Tuning a minibinder against L-fucose mutarotase

A phenylalanine projects from a helix of Escherichia coli L-fucose mutarotase, offering a nonpolar ring amid polar and charged neighbors. A helical minibinder of 67 residues is modelled around it. All structures and outcomes here come from computational prediction and assessment of the interface, not from measurement.

Target sequence: MLKTISPLISPELLKVLAEMGHGDEIIFSDAHFPAHSMGPQVIRADGLLVSDLLQAIIPLFELDSYAPPLVMMAAVEGDTLDPEVERRYRNALSLQAPCPDIIRINRFAFYERAQKAFAIVITGERAKYGNILLKKGVTP

Starting binder: RLSERRRLAIRDLILRVLREMGTLSEQELEEMAEFFGGEARLTPRFFEWFFDEYGFTPAQRRAVLRA

This is the structural model for those sequences.
């Protein structure tokens, strides 16, 4: 355990966050997401919620300012988004500055983006469409 | 690893199977066409998950992998 660092951040996740460079991307996925089938390294955060992890990591993680740094899935045709999911994620990410806009992309575009991620953190989040991608910026 | 010709043959066969199932909209099929026809990595592990998720029969899986 480290002073100042949330105990929700495992040593493995902390290492990944530190190794990521400008423009690298990390996904915090819901429990439904096929993380182990995407290709990138997988960090398991079973039993943790995405919003709690986002709140824990945002003091350490500069979001990109050159391209939209927050990406989630659009609902498939005939399905709906629970607005509480986005609200919780935006609230968790608002600790230091106003949360940037969240861009919604189709499911298969999200899978393609996920194959290029630096890491995927699979969580215990049960919400549908509860996956969020973060793009790292330049640390001031 | 996959040639452009083979990648497009796989895409077309997958789309044909999915259209026959009749469960996806034309927009969803177009989004998948862009994925399979583009730069996505089509690994054995990805196909295993994909075939299970979309309910491909063993015969359909063999046909796609042989394309």
């Amino acid at each position: 355990m480290l002073k100042t660092i949330s105990p929700l951040i495992s040593p493995e996740l902390l290492k990944v966050l530190a190794e990521m460079g400008h423009g690298d991307e990390i996904i915090f996925s819901d429990a439904h997401f096929p993380a182990h089938s995407m290709g990138p390294q997988v960090i398991r955060a079973d039993g943790l919620l995405v919003s709690d992890l986002l709140q824990a990591i945002i003091p350490l993680f500069e979001l990109d300012s050159y391209a939209p740094p927050l990406v989630m899935m659009a609902a498939v045709e005939g399905d709906t988004l629970d607005p509480e999911v986005e609200r919780r994620y935006r609230n968790a990410l608002s600790l230091q500055a106003p949360c940037p806009d969240i861009i919604r992309i189709n499911r298969f575009a999200f899978y393609e983006r996920a194959q290029k991620a630096f890491a995927i953190v699979i969580t215990g989040e049960r919400a549908k469409y509860g996956n969020i991608l973060l793009k790292k910026g330049v640390t001031p | 690893r996959l040639s452009e010709r083979r990648r497009l043959a796989i895409r077309d066969l997958i789309l044909r199977v999915l259209r026959e199932m009749g469960t996806l909209s034309e927009q969803e099929l177009e989004e998948m066409a862009e994925f399979f026809g583009g730069e996505a990595r089509l690994t054995p592990r990805f196909f295993e998950w994909f075939f299970d998720e979309y309910g491909f029969t063993p015969a359909q899986r063999r046909a796609v992998l042989r394309a």

The binder surrounds that ring, target Phe108, with Met32 and Phe35 from its second helix and Phe50 and Tyr54 from its third. Each variant is compared with the parent sequence, meaning the best design so far.

Tyr54Arg replaces a binder ring that rests against target Phe108. The mutation is computed to be strongly unfavorable, and the binder can no longer be placed reliably. A flexible, charged arginine probably makes a poor cover for the ring, especially beside the target's positive Arg107.

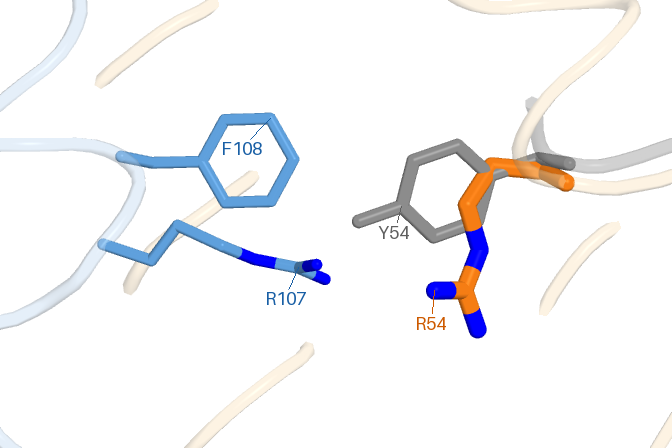
Tyr54Arg near target Arg107 and Phe108, with the old side chain gray, the new one orange and target residues blue. Here and below, any dashes link polar atoms that lie close in one sampled model; the discussion ignores those that don't recur across predictions.

Glu31Gln changes a second-helix residue lying against target Asn106, while Glu39Lys and Ala40Gly alter loop residues that graze target Glu112 and, for Ala40, Gln115. Together they are computed to be slightly unfavorable. Gln31 still meets Asn106, Lys39 settles against Glu112, Gly40 brushes only Gln115, and binder Phe35 now reaches Gln115 too. Added flexibility from glycine might offset these gains, but no mutation is isolated.

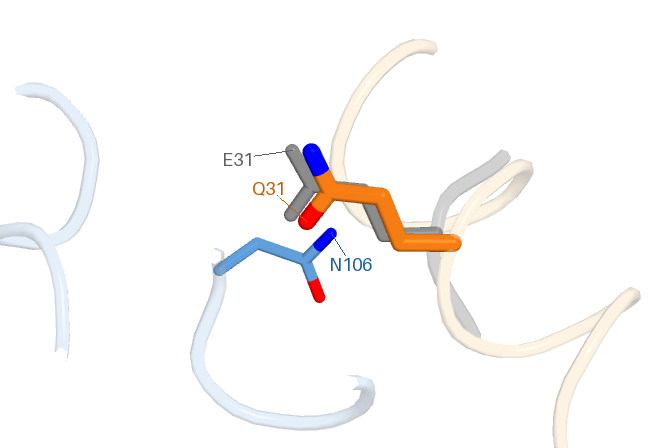
Glu31Gln beside target Asn106.

Met32Tyr and Tyr54Pro change residues that contact target Phe108, and Arg45Thr changes a third-helix residue lying on target His36 and Ser37. This variant is computed to be highly unfavorable, with no dependable bound arrangement. Proline disrupts helices and tyrosine could crowd position 32, so there are several plausible causes.

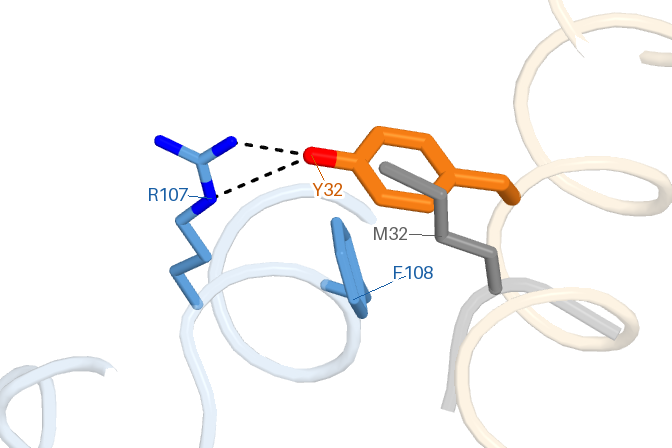
Met32Tyr near target Arg107 and Phe108.

Glu31Asp shortens the binder side chain next to target Asn106 while keeping its charge. The change is computed to be favorable and enters the parent sequence. Asp31 touches the same asparagine, so the contacts do not explain the gain, although a shorter side chain may have less freedom to lose on binding.

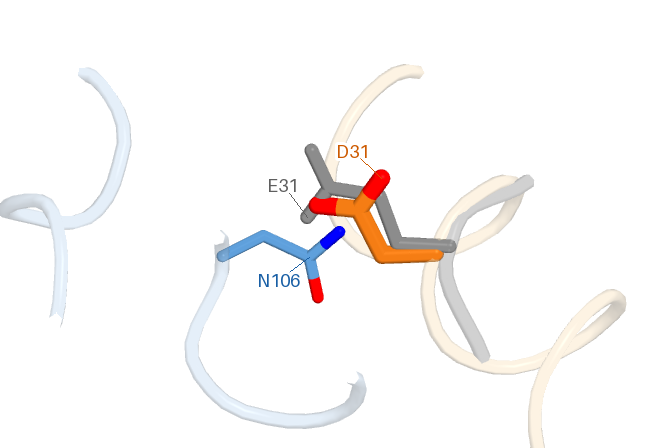
Glu31Asp beside target Asn106.

Glu39Asn removes a negative charge from the binder loop where it skims target Glu112. It is computed to be neutral, and the parent sequence stays. Asn39 remains at the fringe, which may be why removing a like charge matters little. Binder Arg41 loses its hydrogen bond to the backbone of target Gln115 without evident cost.

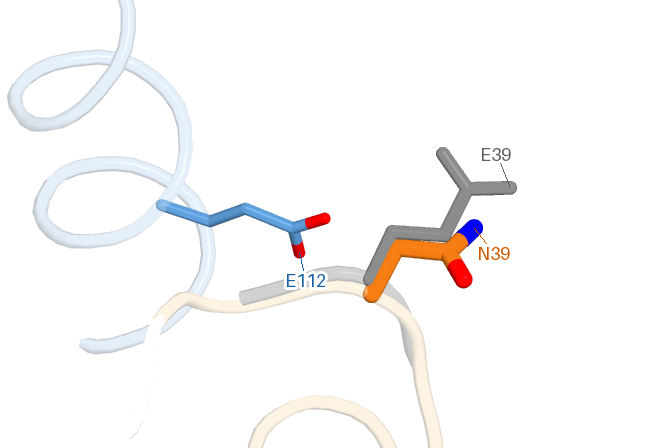
Glu39Asn beside target Glu112.

Phe35Leu removes a binder ring spanning target Phe108, Tyr111 and Glu112. It comes with Phe50Ile, at another partner of Phe108, and Ala40Leu, at a light contact with Glu112 and Gln115. The combination is computed to be very unfavorable and yields no trustworthy placement. Branched side chains may fail to replace broad aromatic faces, or Leu40 may crowd the loop.

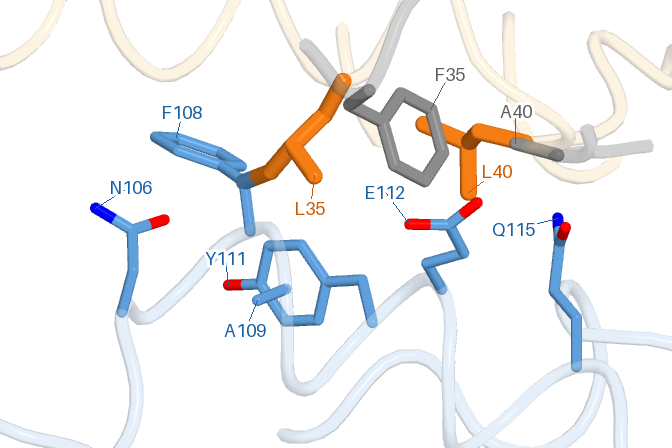
Phe35Leu and Ala40Leu with target residues including Phe108, Tyr111, Glu112 and Gln115.

Ala40His, Arg41Leu and Trp49Val come next. In the parent sequence, Ala40 grazes target Glu112 and Gln115, its loop neighbor Arg41 hydrogen bonds with Gln115, and third-helix Trp49 covers target Pro34, Ser37 and Tyr111. The result is computed to be strongly unfavorable, leaving the binder's position uncertain. Valine seems too small to fill the space of tryptophan, though the loop mutations may also contribute.

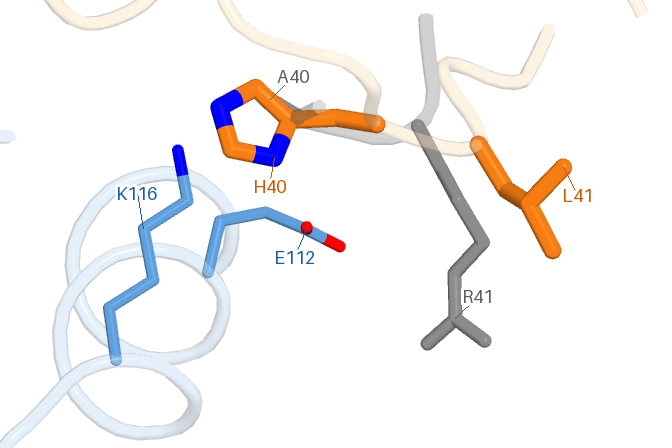
Arg41Leu and Ala40His near target Glu112 and Lys116, with the parent overlaid on the variant's pose.

Glu28Val and Met32Val alter the second helix, where Glu28 brushes target Val76 and Met32 leans on target Phe108. The pair is computed to be unfavorable by a wide margin, and no reliable complex emerges. Valine branches close to the backbone, so placing it on successive turns may weaken the helix as well as shorten its reach.

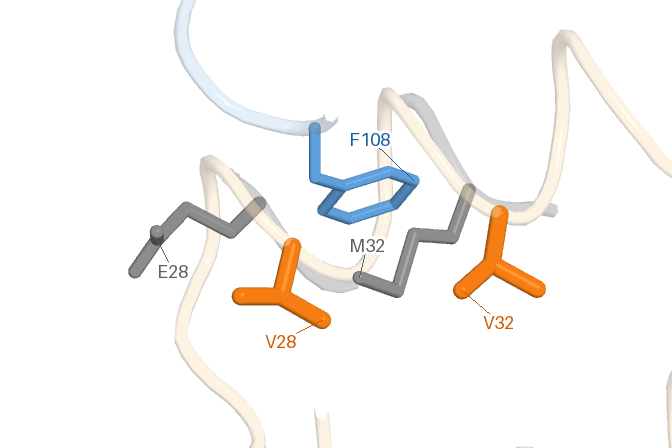
Glu28Val and Met32Val near target Phe108, with the parent overlaid on the variant's pose.

Met32Ile changes the same partner of Phe108, and Arg41Gln replaces the loop residue bonded to target Gln115. Their joint effect is computed to be neutral, and neither is kept. Ile32 holds the ring contact, while Gln41 preserves the hydrogen bonds and rests against Gln115. Binder Asp31 gains a hydrogen bond to target Asn106, and target Arg107 gains a salt bridge with binder Glu53 and a hydrogen bond with binder Tyr54. Such polar links may only repay the cost of displacing water.

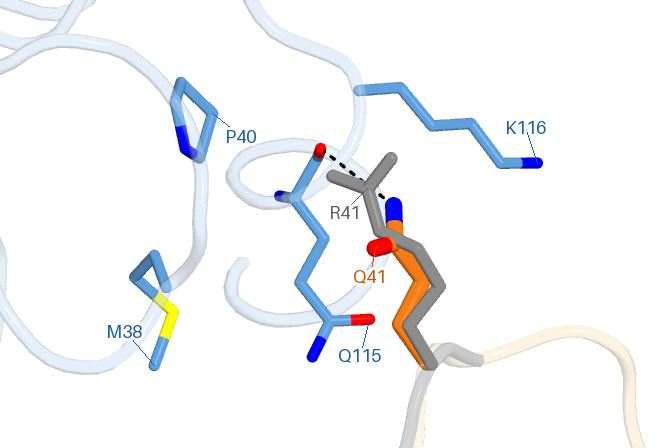
Arg41Gln among target Met38, Pro40, Gln115 and Lys116.

Gly37Ala, Phe47Leu and Leu65Arg fall in the binder's second, third and fourth helices, all without lasting target contact. The variant is computed to be unfavorable. The new residues also stay clear, yet binder Glu28 gains a salt bridge to target Arg107, and binder Glu39 bonds with target Glu112 and Lys116. These contacts do not account for the decline, which might arise within the binder's fold.

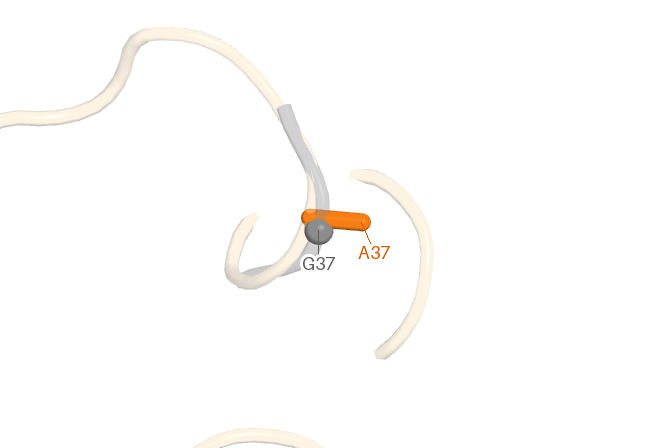
Gly37Ala, with no target residue near enough to draw.

Leu24Ala trims a binder loop residue with no steady target partner, and Tyr54Phe removes the hydroxyl from a ring touching target Phe108. This pairing is computed to be slightly favorable, and both join the parent sequence. Phe54 stays on Phe108, while binder Glu28 and Glu53 form salt bridges with target Arg107. The ring thus appears sufficient at position 54, though either mutation could supply the gain.

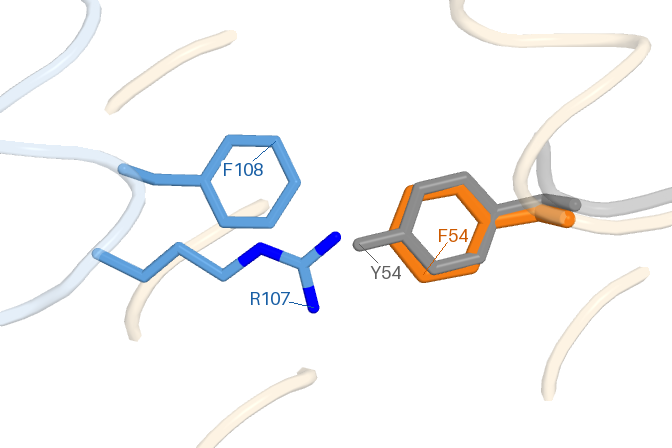
Tyr54Phe near target Arg107 and Phe108.

Met32Ile, at the Phe108 contact, is now paired with Phe47Leu, at a position off the interface. The outcome is computed to be neutral, leaving the parent sequence unchanged. Ile32 again meets Phe108, suggesting that it can stand in for methionine, and binder Arg45 loses a hydrogen bond to the backbone of target His36.

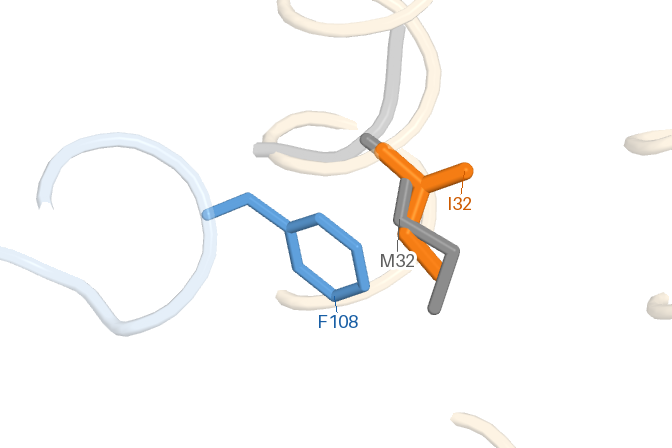
Met32Ile beside target Phe108.

Glu39Asn and Arg41His change the binder loop, where Glu39 skims target Glu112 and Arg41 lies against target Gln115 and bonds with it. They are computed to be unfavorable. Asn39 drifts out of contact, and His41 keeps only the hydrogen bond made by its own backbone. Binder Arg45 loses its bond to target His36, and binder Trp49 leaves target Ser37. Since Glu39Asn alone was neutral earlier, the shorter, stiffer histidine is the likelier cause.

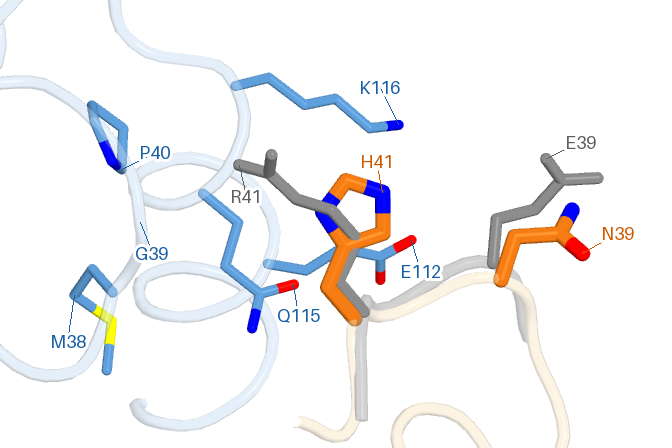
Arg41His and Glu39Asn with target residues including Met38, Glu112, Gln115 and Lys116.

Glu4Arg and Ile14Val, at first-helix positions that do not engage the target, accompany Met32Ile at the Phe108 contact. The set is computed to be slightly favorable and is carried forward whole. Ile32 sits against Phe108, and binder Ala40 now rests on target Glu112. Met32Ile appeared in neutral variants before, so the first-helix mutations may help indirectly, but their shares cannot be separated.

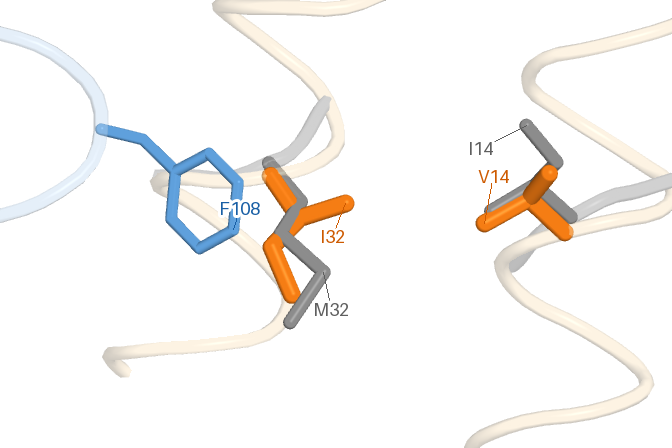
Met32Ile and Ile14Val with target Phe108.

Met21Leu changes a first-helix residue off the interface, Arg41Gln changes the partner of target Gln115, and Phe54Tyr restores the hydroxyl beside target Phe108. This variant is computed to be unfavorable. Tyr54 keeps its ring contact, and binder Asp31 gains a hydrogen bond to target Asn106. Gln41 still lies on Gln115 and bonds through its own backbone, but loses the bond to the target backbone. Undoing Tyr54Phe may contribute, though the cause is unresolved.

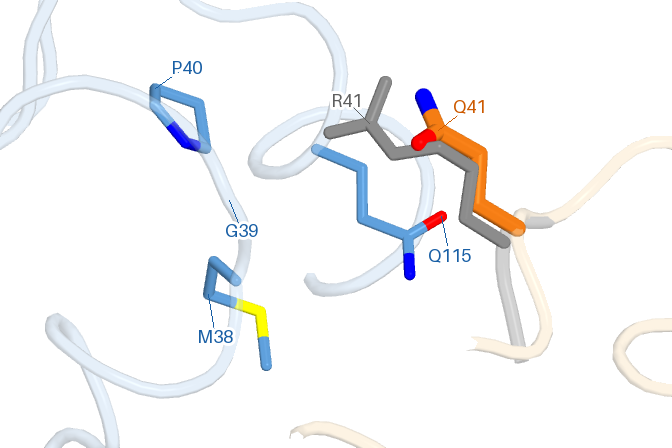
Arg41Gln among target Met38, Gly39, Pro40 and Gln115.

Leu13Glu adds charge at a first-helix site lacking target contact, while Asp31Glu and Ile32Met restore the original residues facing target Asn106 and Phe108. The effect is computed to be neutral, and none is adopted. Both restored residues keep those partners. Binder Ser25 stops resting on target Glu77, Glu28 loses its salt bridge, and Arg41 loses its bond to the target backbone, suggesting some tolerance in these polar contacts.

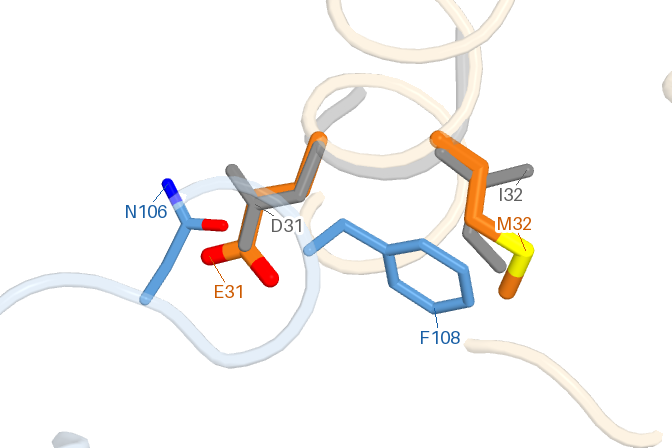
Asp31Glu and Ile32Met beside target Asn106 and Phe108.

Glu39Asn returns alone on the current parent sequence, where Glu39 still grazes target Glu112. Once more it is computed to be neutral and is left out. Asn39 makes the same faint contact, so the negative charge here seems dispensable.

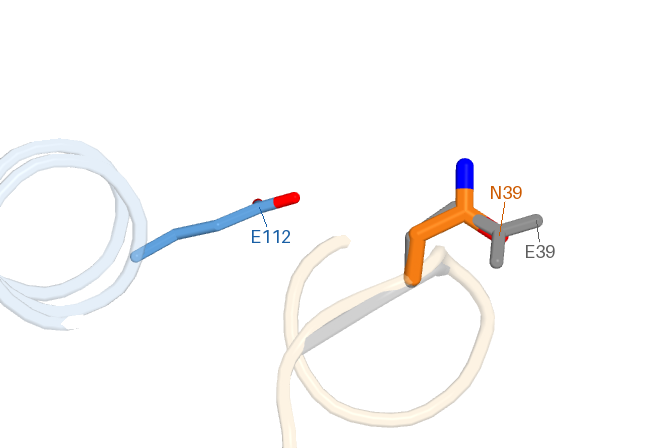
Glu39Asn near target Glu112.

Asp31Glu and Ile32Met, facing target Asn106 and Phe108, are next made without Leu13Glu. They too are computed to be neutral, so the parent sequence holds. Both contacts persist, while binder Ser25 eases away from target Glu77. The earlier advantage of aspartate apparently depends on the surrounding sequence, a reminder that effects need not add up.

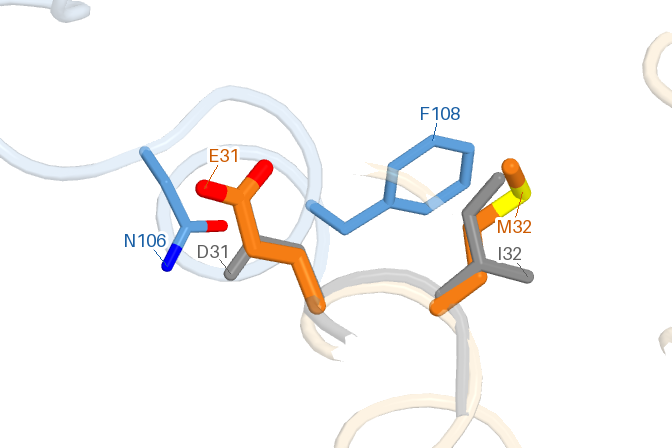
Asp31Glu and Ile32Met with target Asn106 and Phe108.

Glu28Asp shortens a binder residue that lies on target Val76 and pairs with target Arg107, and Thr43Tyr enlarges a loop residue that brushes target Ser37. The variant is computed to be strongly unfavorable, and the binder shifts. Asp28 keeps the salt bridge but leaves Val76, while Tyr43 lands on target Glu112 and Lys116. Binder Gln27 picks up Val76 and the backbone of target Glu77, but Ser25 loses Glu77, Asp31 loses Asn106, and binder Glu30 approaches the like charge of Glu77. Either the shorter acid or the bulky ring could drive this rearrangement.

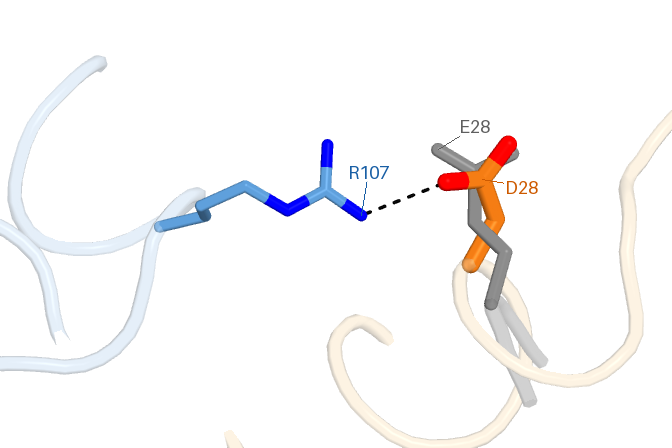
Glu28Asp near target Arg107, with the parent overlaid on the variant's pose.

The best design overall carries Glu4Arg, Ile14Val, Leu24Ala, Glu31Asp, Met32Ile and Tyr54Phe. It is computed to be far more favorable than the start, and its interface is predicted with confidence.

Final binder: RLSRRRRLAIRDLVLRVLREMGTASEQELEDIAEFFGGEARLTPRFFEWFFDEFGFTPAQRRAVLRA

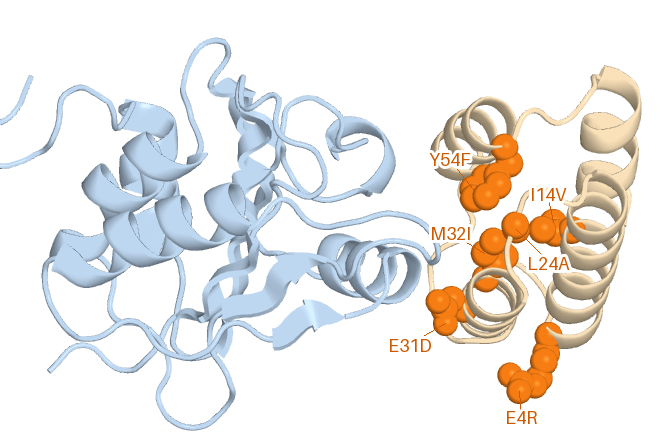
The final complex, with the target pale blue, the binder pale orange and side chains that differ from the start as orange spheres.

The predictions favor a nonpolar enclosure for target Phe108, built from aromatic rings at binder positions 35, 50 and 54 and isoleucine or methionine at 32. Position 54 has the most direct evidence, since the others changed only in combination. Alongside, the best design keeps Trp49 across target Pro34, Ser37 and Tyr111, Phe46 on target Met38, and Arg45 on Ser37.

Around this core, the favored binder offers glutamates at 28 and 53 to target Arg107, Ser25 to target Glu77, and an acid at 31 to target Asn106, with aspartate preferred in one background. A long polar side chain at 41, most dependably arginine, suits target Gln115, while position 39 accepts glutamate or asparagine. The predictions argue against arginine at 54, and against combinations that strip the aromatic rings, put proline or valine at helical contact sites, place histidine at 41, or pair a shorter residue at 28 with a bulky one at 43. Extra polar contacts alone do not reliably improve predicted binding.